Reading the interface of a minibinder against cytochrome c-551

The starting design is a helical minibinder of 90 residues that rests its first and third helices against cytochrome c-551 from Aneurinibacillus.

Target sequence: MKKMATAGVLLMLALGMTACGGQTAKKPISSDDEVKAALQSRCVMCHGAELKGTGPNPDLTTVGSRLSKEQIKEVLQKGRNGMPGGLVKPEELEVVASYLAKQK

Starting binder: GSSDEEEEEREQRRIFFEQVDFAQEFMRRMKEQQGVRVDPRTERRNERERRRLRREIRRTRLDRGAAERLQRESIRFMQRIMNDMIYPRQ

Folding the sequences together gives this model.
Amino acid sequence: MKKMATAGVLLMLALGMTACGGQTAKKPISSDDEVKAALQSRCVMCHGAELKGTGPNPDLTTVGSRLSKEQIKEVLQKGRNGMPGGLVKPEELEVVASYLAKQK
Amino acid sequence: GSSDEEEEEREQRRIFFEQVDFAQEFMRRMKEQQGVRVDPRTERRNERERRRLRREIRRTRLDRGAAERLQRESIRFMQRIMNDMIYPRQ
């Protein structure tokens, strides 16, 4: 009886921890080509079809000239006025920020 | 072959559904993180447009021209969503 409750709690916590990414694609992006594909599917809505920006949403094809990789990681994690944080999975943060930092 | 094309179309359609539905997640995060508000009548109109886009994505064969058109429509929809946001006063 108590064993069932304990197992349920651990399972619930594990499922909760993976809710953002665990029920969908299981392969996090890890290469520049995969980052480009993810940007086309995730960032295009706000930054435009070629990621050149849309009004207040900056041009991502040159963001590496304006922000360091660490600054890009902070924006992706915490957001900035007009852009919410958490749009990139934690395990993808490094590779996405590294890719964006190279865009000049 | 043709089964590869069917799989690509299925994946493209899934991506479009996720993009259009992202507007809801985007707005939820903006309200929570930055205190954004939206006029309720505008919110209802945007919800109707989101559902219209989803129906069009579902029924349209996604050749390259249709996919490009749907992508442009979805981006324009998101631009309107962003333009509707009312930020809290400083």
């Amino acid at each position: 009886m108590k064993k069932m409750a304990t197992a349920g709690v651990l399972l619930m916590l594990a499922l909760g921890m993976t809710a953002c990414g665990g029920q969908t694609a299981k392969k996090p992006i890890s290469s520049d080509d995969e980052v480009k594909a993810a940007l086309q599917s995730r960032c295009v809505m706000c930054h435009g079809a070629e990621l050149k920006g849309t009004g207040p949403n900056p041009d991502l094809t040159t963001v590496g000239s304006r922000l360091s990789k660490e600054q890009i990681k902070e924006v992706l994690q915490k957001g900035r006025n007009g852009m919410p944080g958490g749009l990139v999975k934690p395990e993808e943060l490094e590779v996405v920020a590294s890719y964006l930092a190279k865009q000049k | 072959g043709s089964s590869d094309e069917e799989e690509e179309e299925r994946e493209q359609r899934r991506i479009f559904f996720e993009q259009v539905d992202f507007a809801q997640e985007f707005m939820r995060r903006m309200k929570e993180q930055q205190g954004v508000r939206v006029d309720p009548r505008t919110e209802r109109r945007n919800e109707r447009e989101r559902r219209r886009l989803r129906r069009e994505i579902r029924r349209t064969r996604l050749d390259r021209g249709a996919a490009e058109r749907l992508q442009r429509e979805s981006i324009r929809f998101m631009q309107r969503i962003m333009n509707d946001m009312i930020y809290p006063r400083q």

The binder's first helix runs from target Gln40 and Ser41, past Met45 and Cys46, to the target loop spanning Arg80 to Leu87. Its third helix lies against target Met45, Cys46, Gly48, Ala49 and Asn57. Every structure and outcome here is computed, not measured, and may be mistaken. All mutations are in the binder, and each mutant is built on and compared with the best design so far.

1. Q: Take p.Phe26Tyr + p.Gln33Phe + p.Ser74Asn + p.Ile75Val. Phe26 packs on target Cys46 and Pro84, Gln33 meets target Pro84 and the Gly85 backbone, Ser74 touches target Met45, and Ile75 touches target Gly48 and Ala49. Is this mutant at least as good as the starting design?

A: No, it is predicted to fall far short. No reliable binding arrangement emerges, and the blame cannot be divided among four simultaneous mutations.

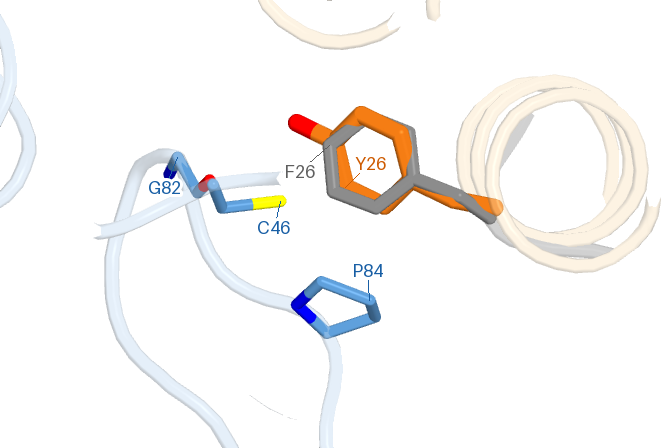
Position 26 with p.Phe26Tyr, overlaid on the earlier pose near target Cys46, Gly82 and Pro84, with the old side chain gray, the new one orange and target residues blue. In every panel, a dashed line is a polar contact in that particular model; only those that persist from model to model count as bonds in the text.

2. Q: Gln34 hydrogen-bonds to the backbone of target Arg80, Gly82 and Met83. Does p.Gln34His disrupt association?

A: Yes, severely, by prediction. The mutant's placement becomes uncertain. Glutamine's flexible amide can both donate and accept hydrogen bonds, and a rigid ring probably cannot reach the same backbone groups.

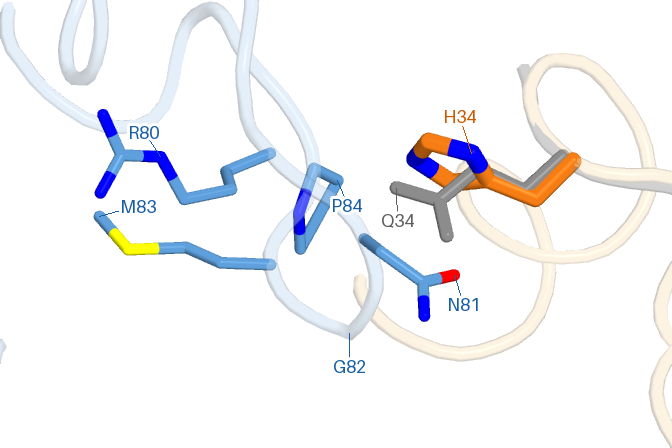
The p.Gln34His mutation overlaid on the earlier pose, beside target Arg80 to Pro84.

3. Q: Consider p.Phe26Tyr alone, on the ring that contacts target Cys46 and Pro84. How does this mutant bind?

A: It is predicted to bind more weakly than the starting design. Only a hydroxyl is added, but without a dependable pose there are no contacts to explain the loss.

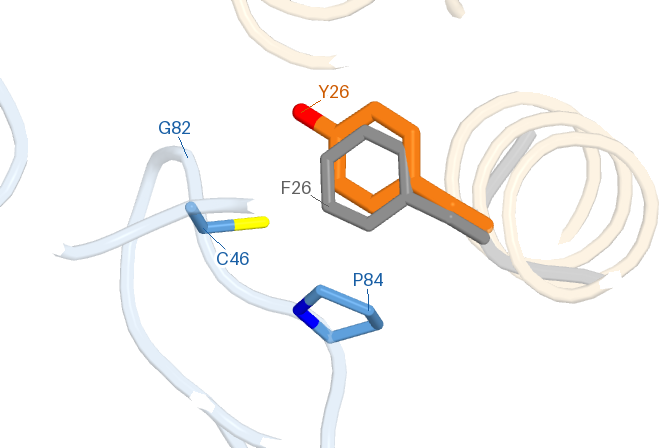
The p.Phe26Tyr mutation overlaid on the earlier pose, near target Cys46, Gly82 and Pro84.

4. Q: Should p.Phe26Leu, which replaces that same ring beside target Cys46 and Pro84, be avoided?

A: Yes, predicted binding drops sharply. The complex is left poorly defined. Leucine is still hydrophobic, but it may lack the broad, flat face that aromatic rings offer a proline.

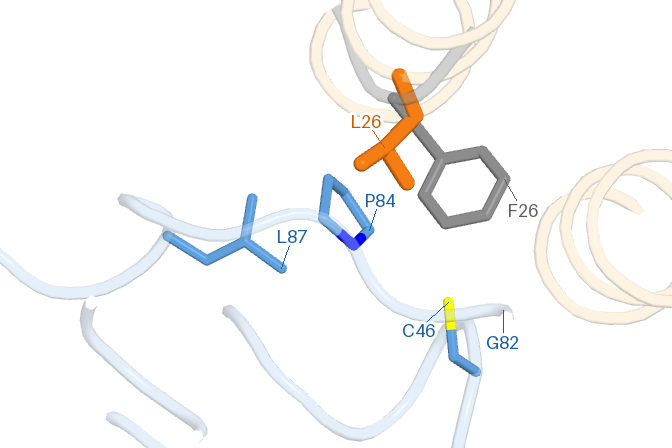
The p.Phe26Leu mutation overlaid on the earlier pose, near target Cys46, Pro84 and Leu87.

5. Q: Ser74 lies against target Met45, and Ile75 against target Gly48 and Ala49. Does p.Ser74Tyr + p.Ile75Gln match the best design so far?

A: No, it is computed to be much worse. It finds no convincing position on the target. Added bulk at 74 or a polar group on a nonpolar patch at 75 could each be responsible.

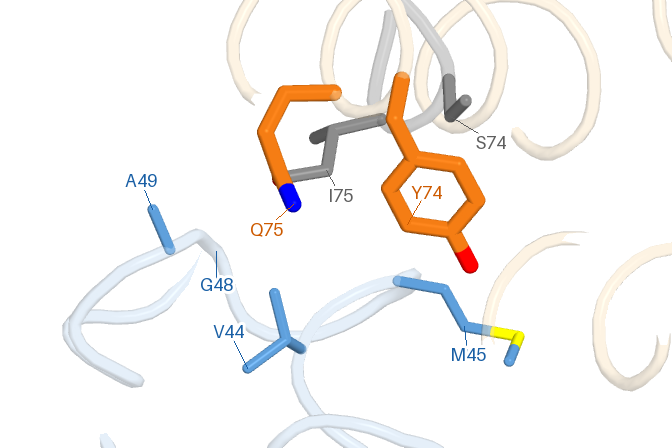
The p.Ser74Tyr + p.Ile75Gln mutations, with target Val44, Met45, Gly48 and Ala49.

6. Q: Gln33 and Gln34 hydrogen-bond to the target's loop backbone, Ser74 touches target Met45, and Met82 packs on target Cys46 and Asn57. Does p.Gln33Phe + p.Gln34Val + p.Ser74Val + p.Met82Gln disturb association?

A: Yes, the predicted disruption is large. No trustworthy pose remains. Two hydrogen-bonding side chains turn nonpolar while a packing residue turns polar, so several causes are plausible.

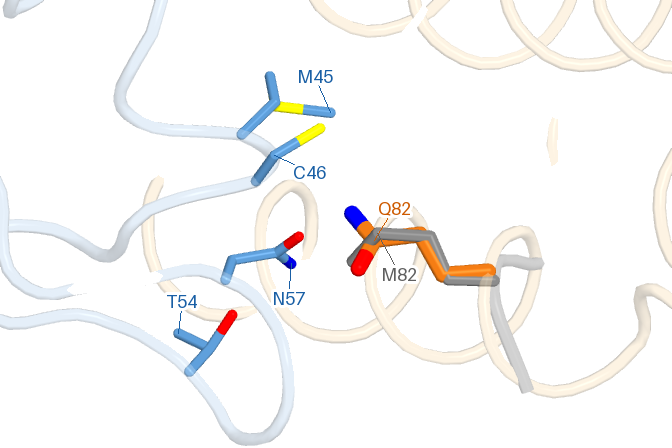
The p.Met82Gln mutation overlaid on the earlier pose, near target Met45, Cys46, Thr54 and Asn57.

7. Q: With p.Gln34Leu in place of the amide that bonds to target Arg80, Gly82 and Met83, how does binding compare?

A: It is expected to be far weaker, and the starting design remains the best so far. The docking is unresolved. Leucine has roughly glutamine's size but no polar tip, which suggests that filling this space is not enough.

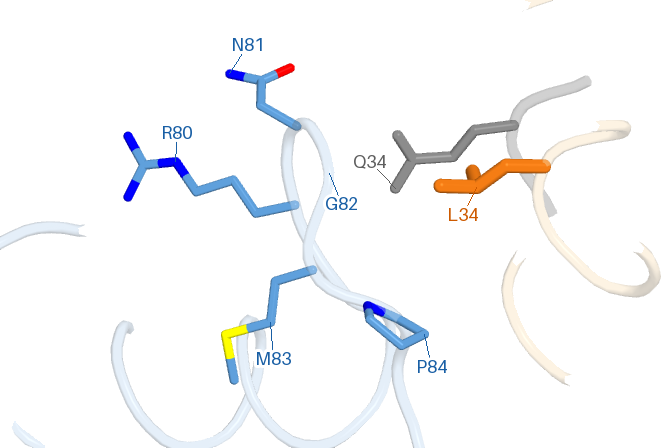
The p.Gln34Leu mutation, with the target loop from Arg80 to Pro84.

8. Q: Glu11 and Ile86 have no stable target contact, Phe26 rests on target Cys46 and Pro84, and Ile75 on target Gly48 and Ala49. Should p.Glu11Tyr + p.Phe26Tyr + p.Ile75Leu + p.Ile86Arg be avoided?

A: No, it boosts predicted binding, and all four mutations are carried forward. Tyr11 hydrogen-bonds to target Gln40, Tyr26 keeps the old ring's partners, Leu75 packs on target Met45, and Arg86 reaches target Pro56. Binder Ile15 gains target Ala37 and Gln40, and binder Glu18 bonds to target Ser41, although binder Ser74 and Met78 lose packing on target Met45 and Cys46, respectively. The wider footprint may explain the gain, but no single mutation can claim it. Tyr26, unfavorable alone, is at least tolerated in this company.

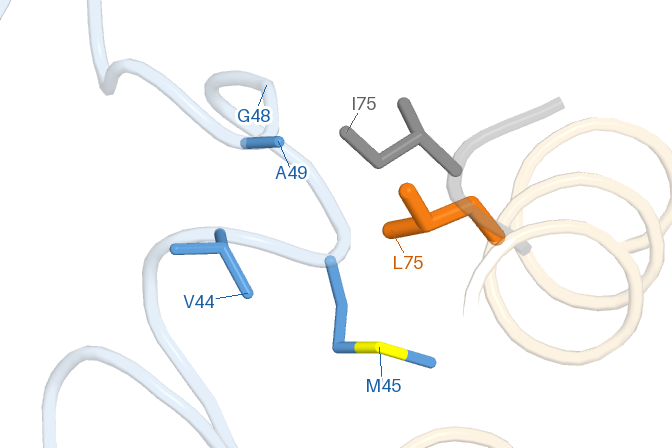
The p.Ile75Leu mutation, with target Val44, Met45, Gly48 and Ala49.

9. Q: Phe22 sits among target Arg42, Met45, Cys46 and Leu87. Does p.Phe22Tyr clear the bar set by the best design so far?

A: No, the prediction puts it far below. It cannot be placed with confidence. This ring is well surrounded, so a hydroxyl may be crowded, or buried without a hydrogen-bond partner.

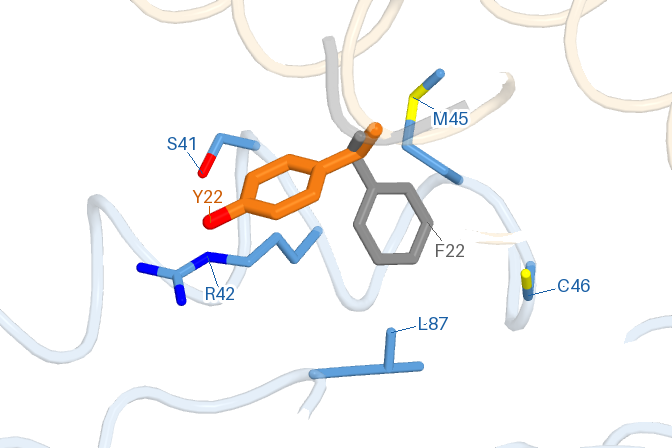
The p.Phe22Tyr mutation overlaid on the earlier pose, among target Ser41, Arg42, Met45, Cys46 and Leu87.

10. Q: Phe17 makes no lasting contact with the target. Does p.Phe17Glu disrupt association?

A: No, association is predicted to improve, and Glu17 is kept. It makes no lasting contact either, so the interface does not explain the gain. Perhaps a charged side chain suits this part of the binder's helix better than a greasy ring.

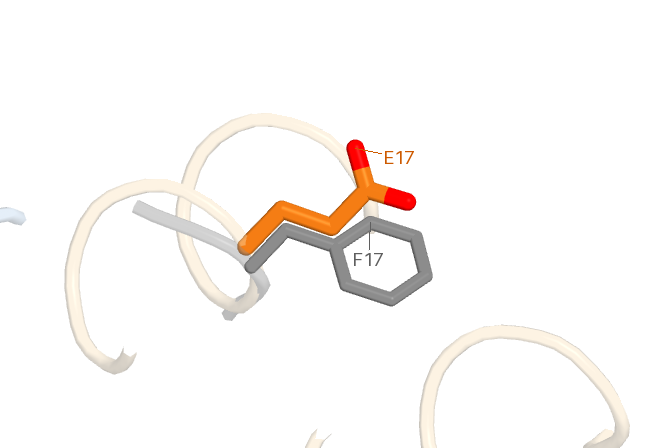
The p.Phe17Glu mutation, with no target residue close enough to be drawn.

11. Q: Tyr11 bonds to target Gln40, and Gln19 bonds to that residue's backbone while packing on target Ser41 and Met45. Gln33 meets target Pro84 and Gly85, and Leu75 meets target Met45. How does p.Tyr11His + p.Gln19Asn + p.Gln33Asn + p.Leu75Asn bind?

A: Far more weakly than the best design so far, according to the prediction. No clear pose survives. Three hydrogen-bonding side chains are shortened and may no longer reach, while position 75 turns polar; these effects cannot be separated.

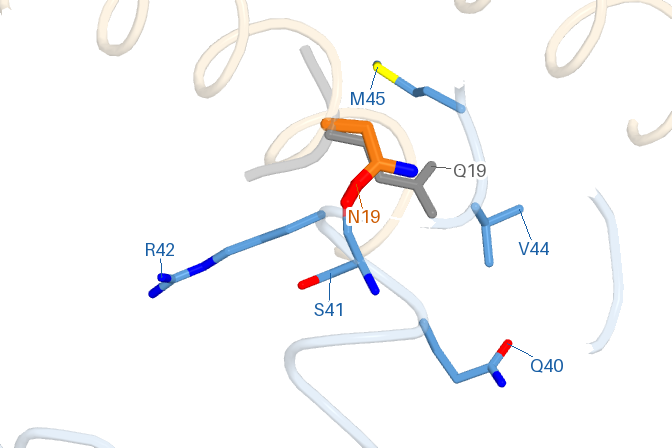
The p.Gln19Asn mutation, with target Gln40, Ser41, Arg42, Val44 and Met45.

12. Q: In the current design, Gln34 bonds to the backbone of target Arg80, Gly82 and Met83 and also packs on target Asn81. Should p.Gln34His be avoided in this setting?

A: Yes, modelled binding drops. His34 only grazes target Gly82, Met83 and Pro84, the hydrogen bonds are gone, and binder Arg86 loses target Pro56. This supports the inference that the loop needs glutamine's particular reach and bonding geometry.

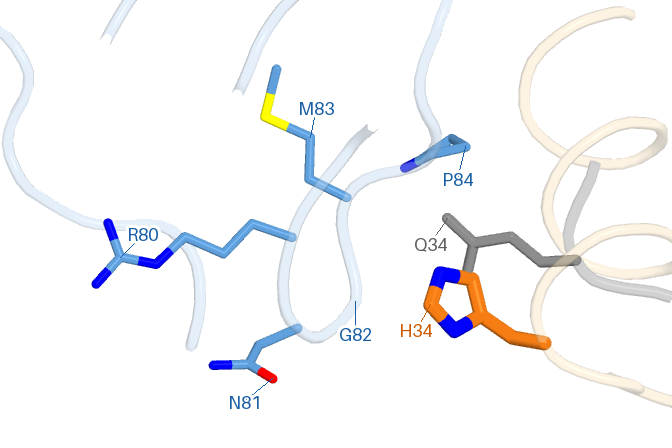
The p.Gln34His mutation, with target Arg80, Asn81, Gly82, Met83 and Pro84.

13. Q: Glu18 hydrogen-bonds to and packs on target Ser41, while Gln19 engages target Gln40, Ser41 and Met45. Is p.Glu18Gln + p.Gln19Arg at least as good as the best design so far?

A: No, it is predicted to miss by a wide margin. Its position on the target is doubtful. The pair removes a negative charge and adds a long positive side chain, either of which might upset the local hydrogen bonds.

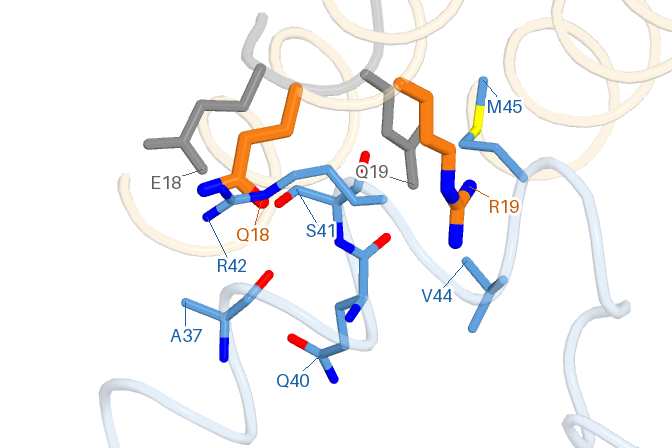
The p.Glu18Gln + p.Gln19Arg mutations overlaid on the earlier pose, near target Gln40, Ser41, Arg42 and Met45.

14. Q: Does p.Glu18Gln alone, at the residue bonded to target Ser41, disrupt association?

A: Yes, the computed loss is large. Again no firm pose appears, so this mutation is enough to do harm without Arg19. The shape hardly changes, which points to the charge: a carboxylate accepts a hydrogen bond from serine more strongly than an amide does.

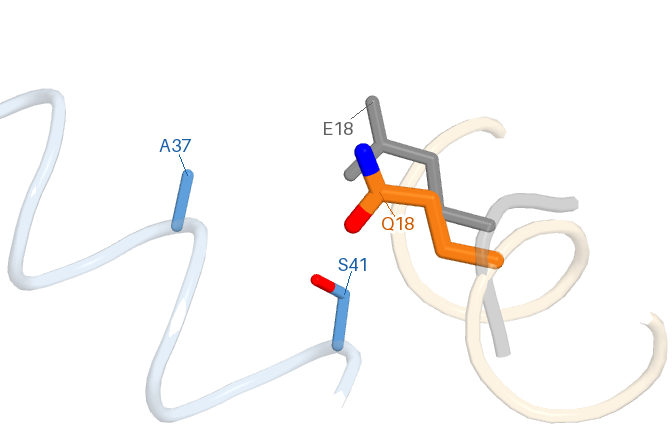
The p.Glu18Gln mutation overlaid on the earlier pose, near target Ala37 and Ser41.

15. Q: Ser74 now only brushes target Met45. How does the p.Ser74Asn mutant bind?

A: It is predicted to bind more tightly, and it becomes the best design so far. Asn74 brushes the same methionine just as lightly, so the contacts offer no reason. This mutation also appeared in mutant 1, a reminder that a group's result does not describe each member.

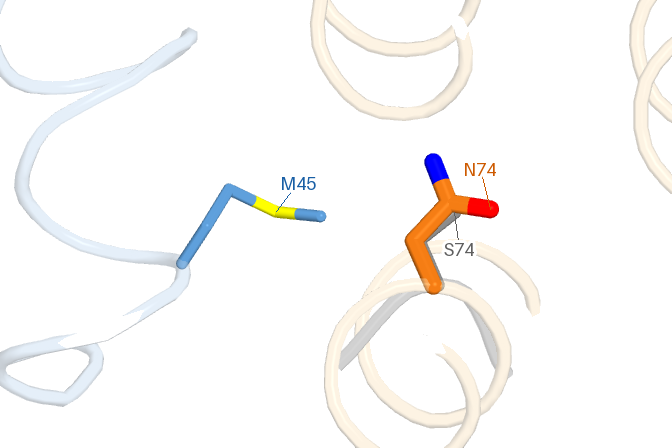
The p.Ser74Asn mutation beside target Met45.

16. Q: Asn74 skims target Met45 and Leu75 packs against it. Should p.Asn74Pro + p.Leu75Ile be avoided?

A: Yes, predicted binding falls steeply. Both new residues make only glancing contact with target Met45. Binder Met78 regains target Cys46, but binder Tyr11 loses its bond to target Gln40, and binder Ile15 loses target Ala37 and Gln40. Proline may distort the third helix, and isoleucine's branching may suit the methionine less well, but neither is tested alone.

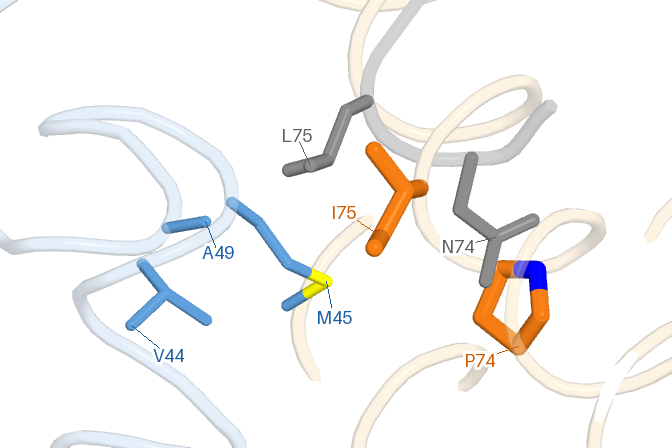
The p.Asn74Pro + p.Leu75Ile mutations, with target Val44, Met45 and Ala49.

17. Q: Gln19 bonds to the backbone of target Gln40 and lies against target Ser41 and Met45. Does p.Gln19Phe hold its own against the best design so far?

A: No, it is expected to fall far short. The model gives it no secure placement. Phenylalanine cannot make the backbone hydrogen bond, and its ring may be too bulky here.

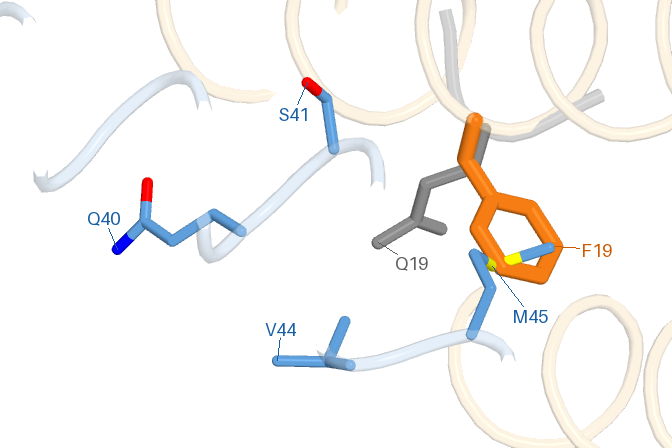
The p.Gln19Phe mutation overlaid on the earlier pose, near target Gln40, Ser41, Val44 and Met45.

18. Q: Neither Ser2, in a loop at the binder's start, nor Ala23, in its first helix, touches the target consistently. Does p.Ser2Pro + p.Ala23Met disrupt association?

A: No, predicted association is promoted, and both mutations are kept. Pro2 still has no steady contact, while Met23 packs on target Met45. Binder Leu75 adds target Val44, and binder Tyr26 settles against target Cys46 while giving up a hydrogen bond it had formed to the target's Gly82 backbone. Extra nonpolar packing is a plausible cause, though Met23 is not tested separately from Pro2.

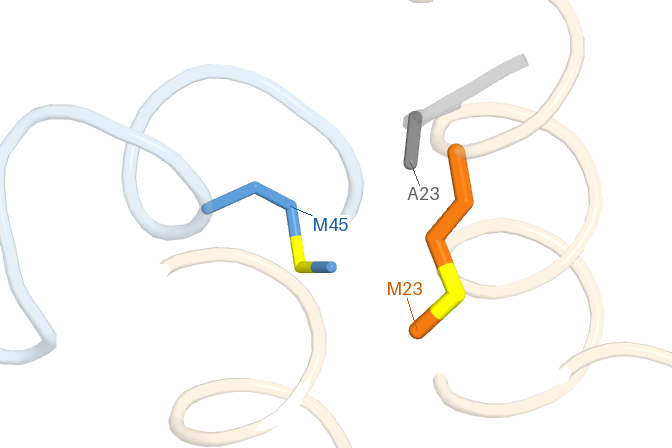
The p.Ala23Met mutation beside target Met45.

19. Q: Glu7 and Arg10 have no regular target partners, Ile15 packs on target Ala37, Gln40 and Ser41, and Tyr26 on target Cys46 and Pro84. How does p.Glu7Asp + p.Arg10Asp + p.Ile15Tyr + p.Tyr26Met bind?

A: It is predicted to bind much more weakly. The binder shifts, and the aspartates find no steady partner. Tyr15 bonds to the target's Gln40 backbone and touches Ser41, while Met26 lies on target Pro84 and Leu87. Binder Met78 gains target Cys46, but binder Phe22 loses it, and binder Tyr11 and Gln19 both lose their bonds to target Gln40. The new contacts apparently fail to repay those displaced, though no one mutation can be blamed.

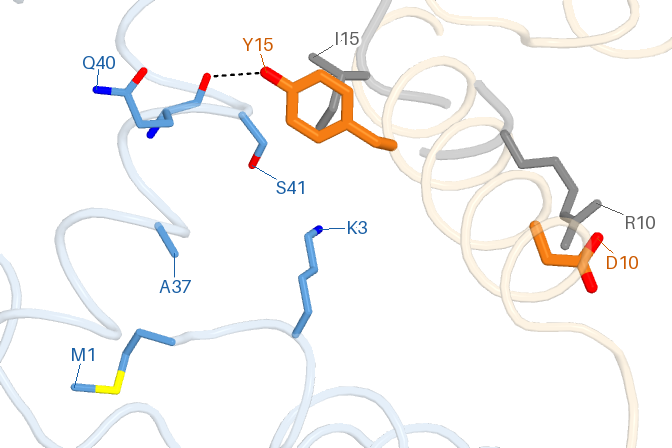
The p.Arg10Asp and p.Ile15Tyr mutations, with target Met1, Lys3, Ala37, Gln40 and Ser41.

The best design overall is mutant 18, which has a confidently modelled interface and is predicted to bind far better than the start. It carries p.Ser2Pro + p.Glu11Tyr + p.Phe17Glu + p.Ala23Met + p.Phe26Tyr + p.Ser74Asn + p.Ile75Leu + p.Ile86Arg.

Final binder: GPSDEEEEERYQRRIFEEQVDFMQEYMRRMKEQQGVRVDPRTERRNERERRRLRREIRRTRLDRGAAERLQRENLRFMQRIMNDMRYPRQ

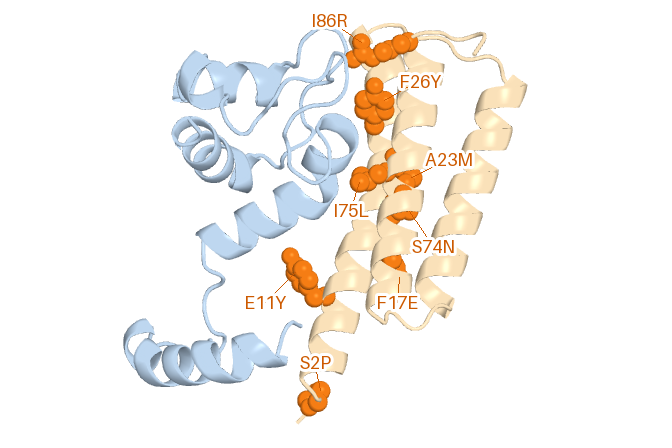
The whole final complex, with the target pale blue, the binder pale orange and side chains that differ from the start as orange spheres.

What, then, does this target want? The predictions favor a nonpolar center flanked by well-placed hydrogen bonds. At the center, binder Phe22, Met23, Leu75, Met78 and Met82 cover the patch around target Met45 and Cys46. An aromatic ring at binder position 26 bridges target Cys46 and Pro84, with binder Arg29 and Met30 also packing on that proline.

On one flank, the predictions favor binder Glu18 and Gln19 bonding to target Ser41 and the Gln40 backbone, supported by binder Tyr11 and Ile15. On the other, they favor binder Gln34 bonding to the backbone of target Arg80 and Gly82, with binder Gln33 reaching target Gly85. Binder Arg86 extends the footprint to target Pro56. Binder Glu17 and Asn74 are each favored despite little or no contact.

The predictions argue against removing the binder's charge at 18, or placing phenylalanine at 19, tyrosine at 22, leucine at 26, or histidine or leucine at 34. Proline at 74 and polar residues at 75 are also suspect, though they appear only alongside other mutations.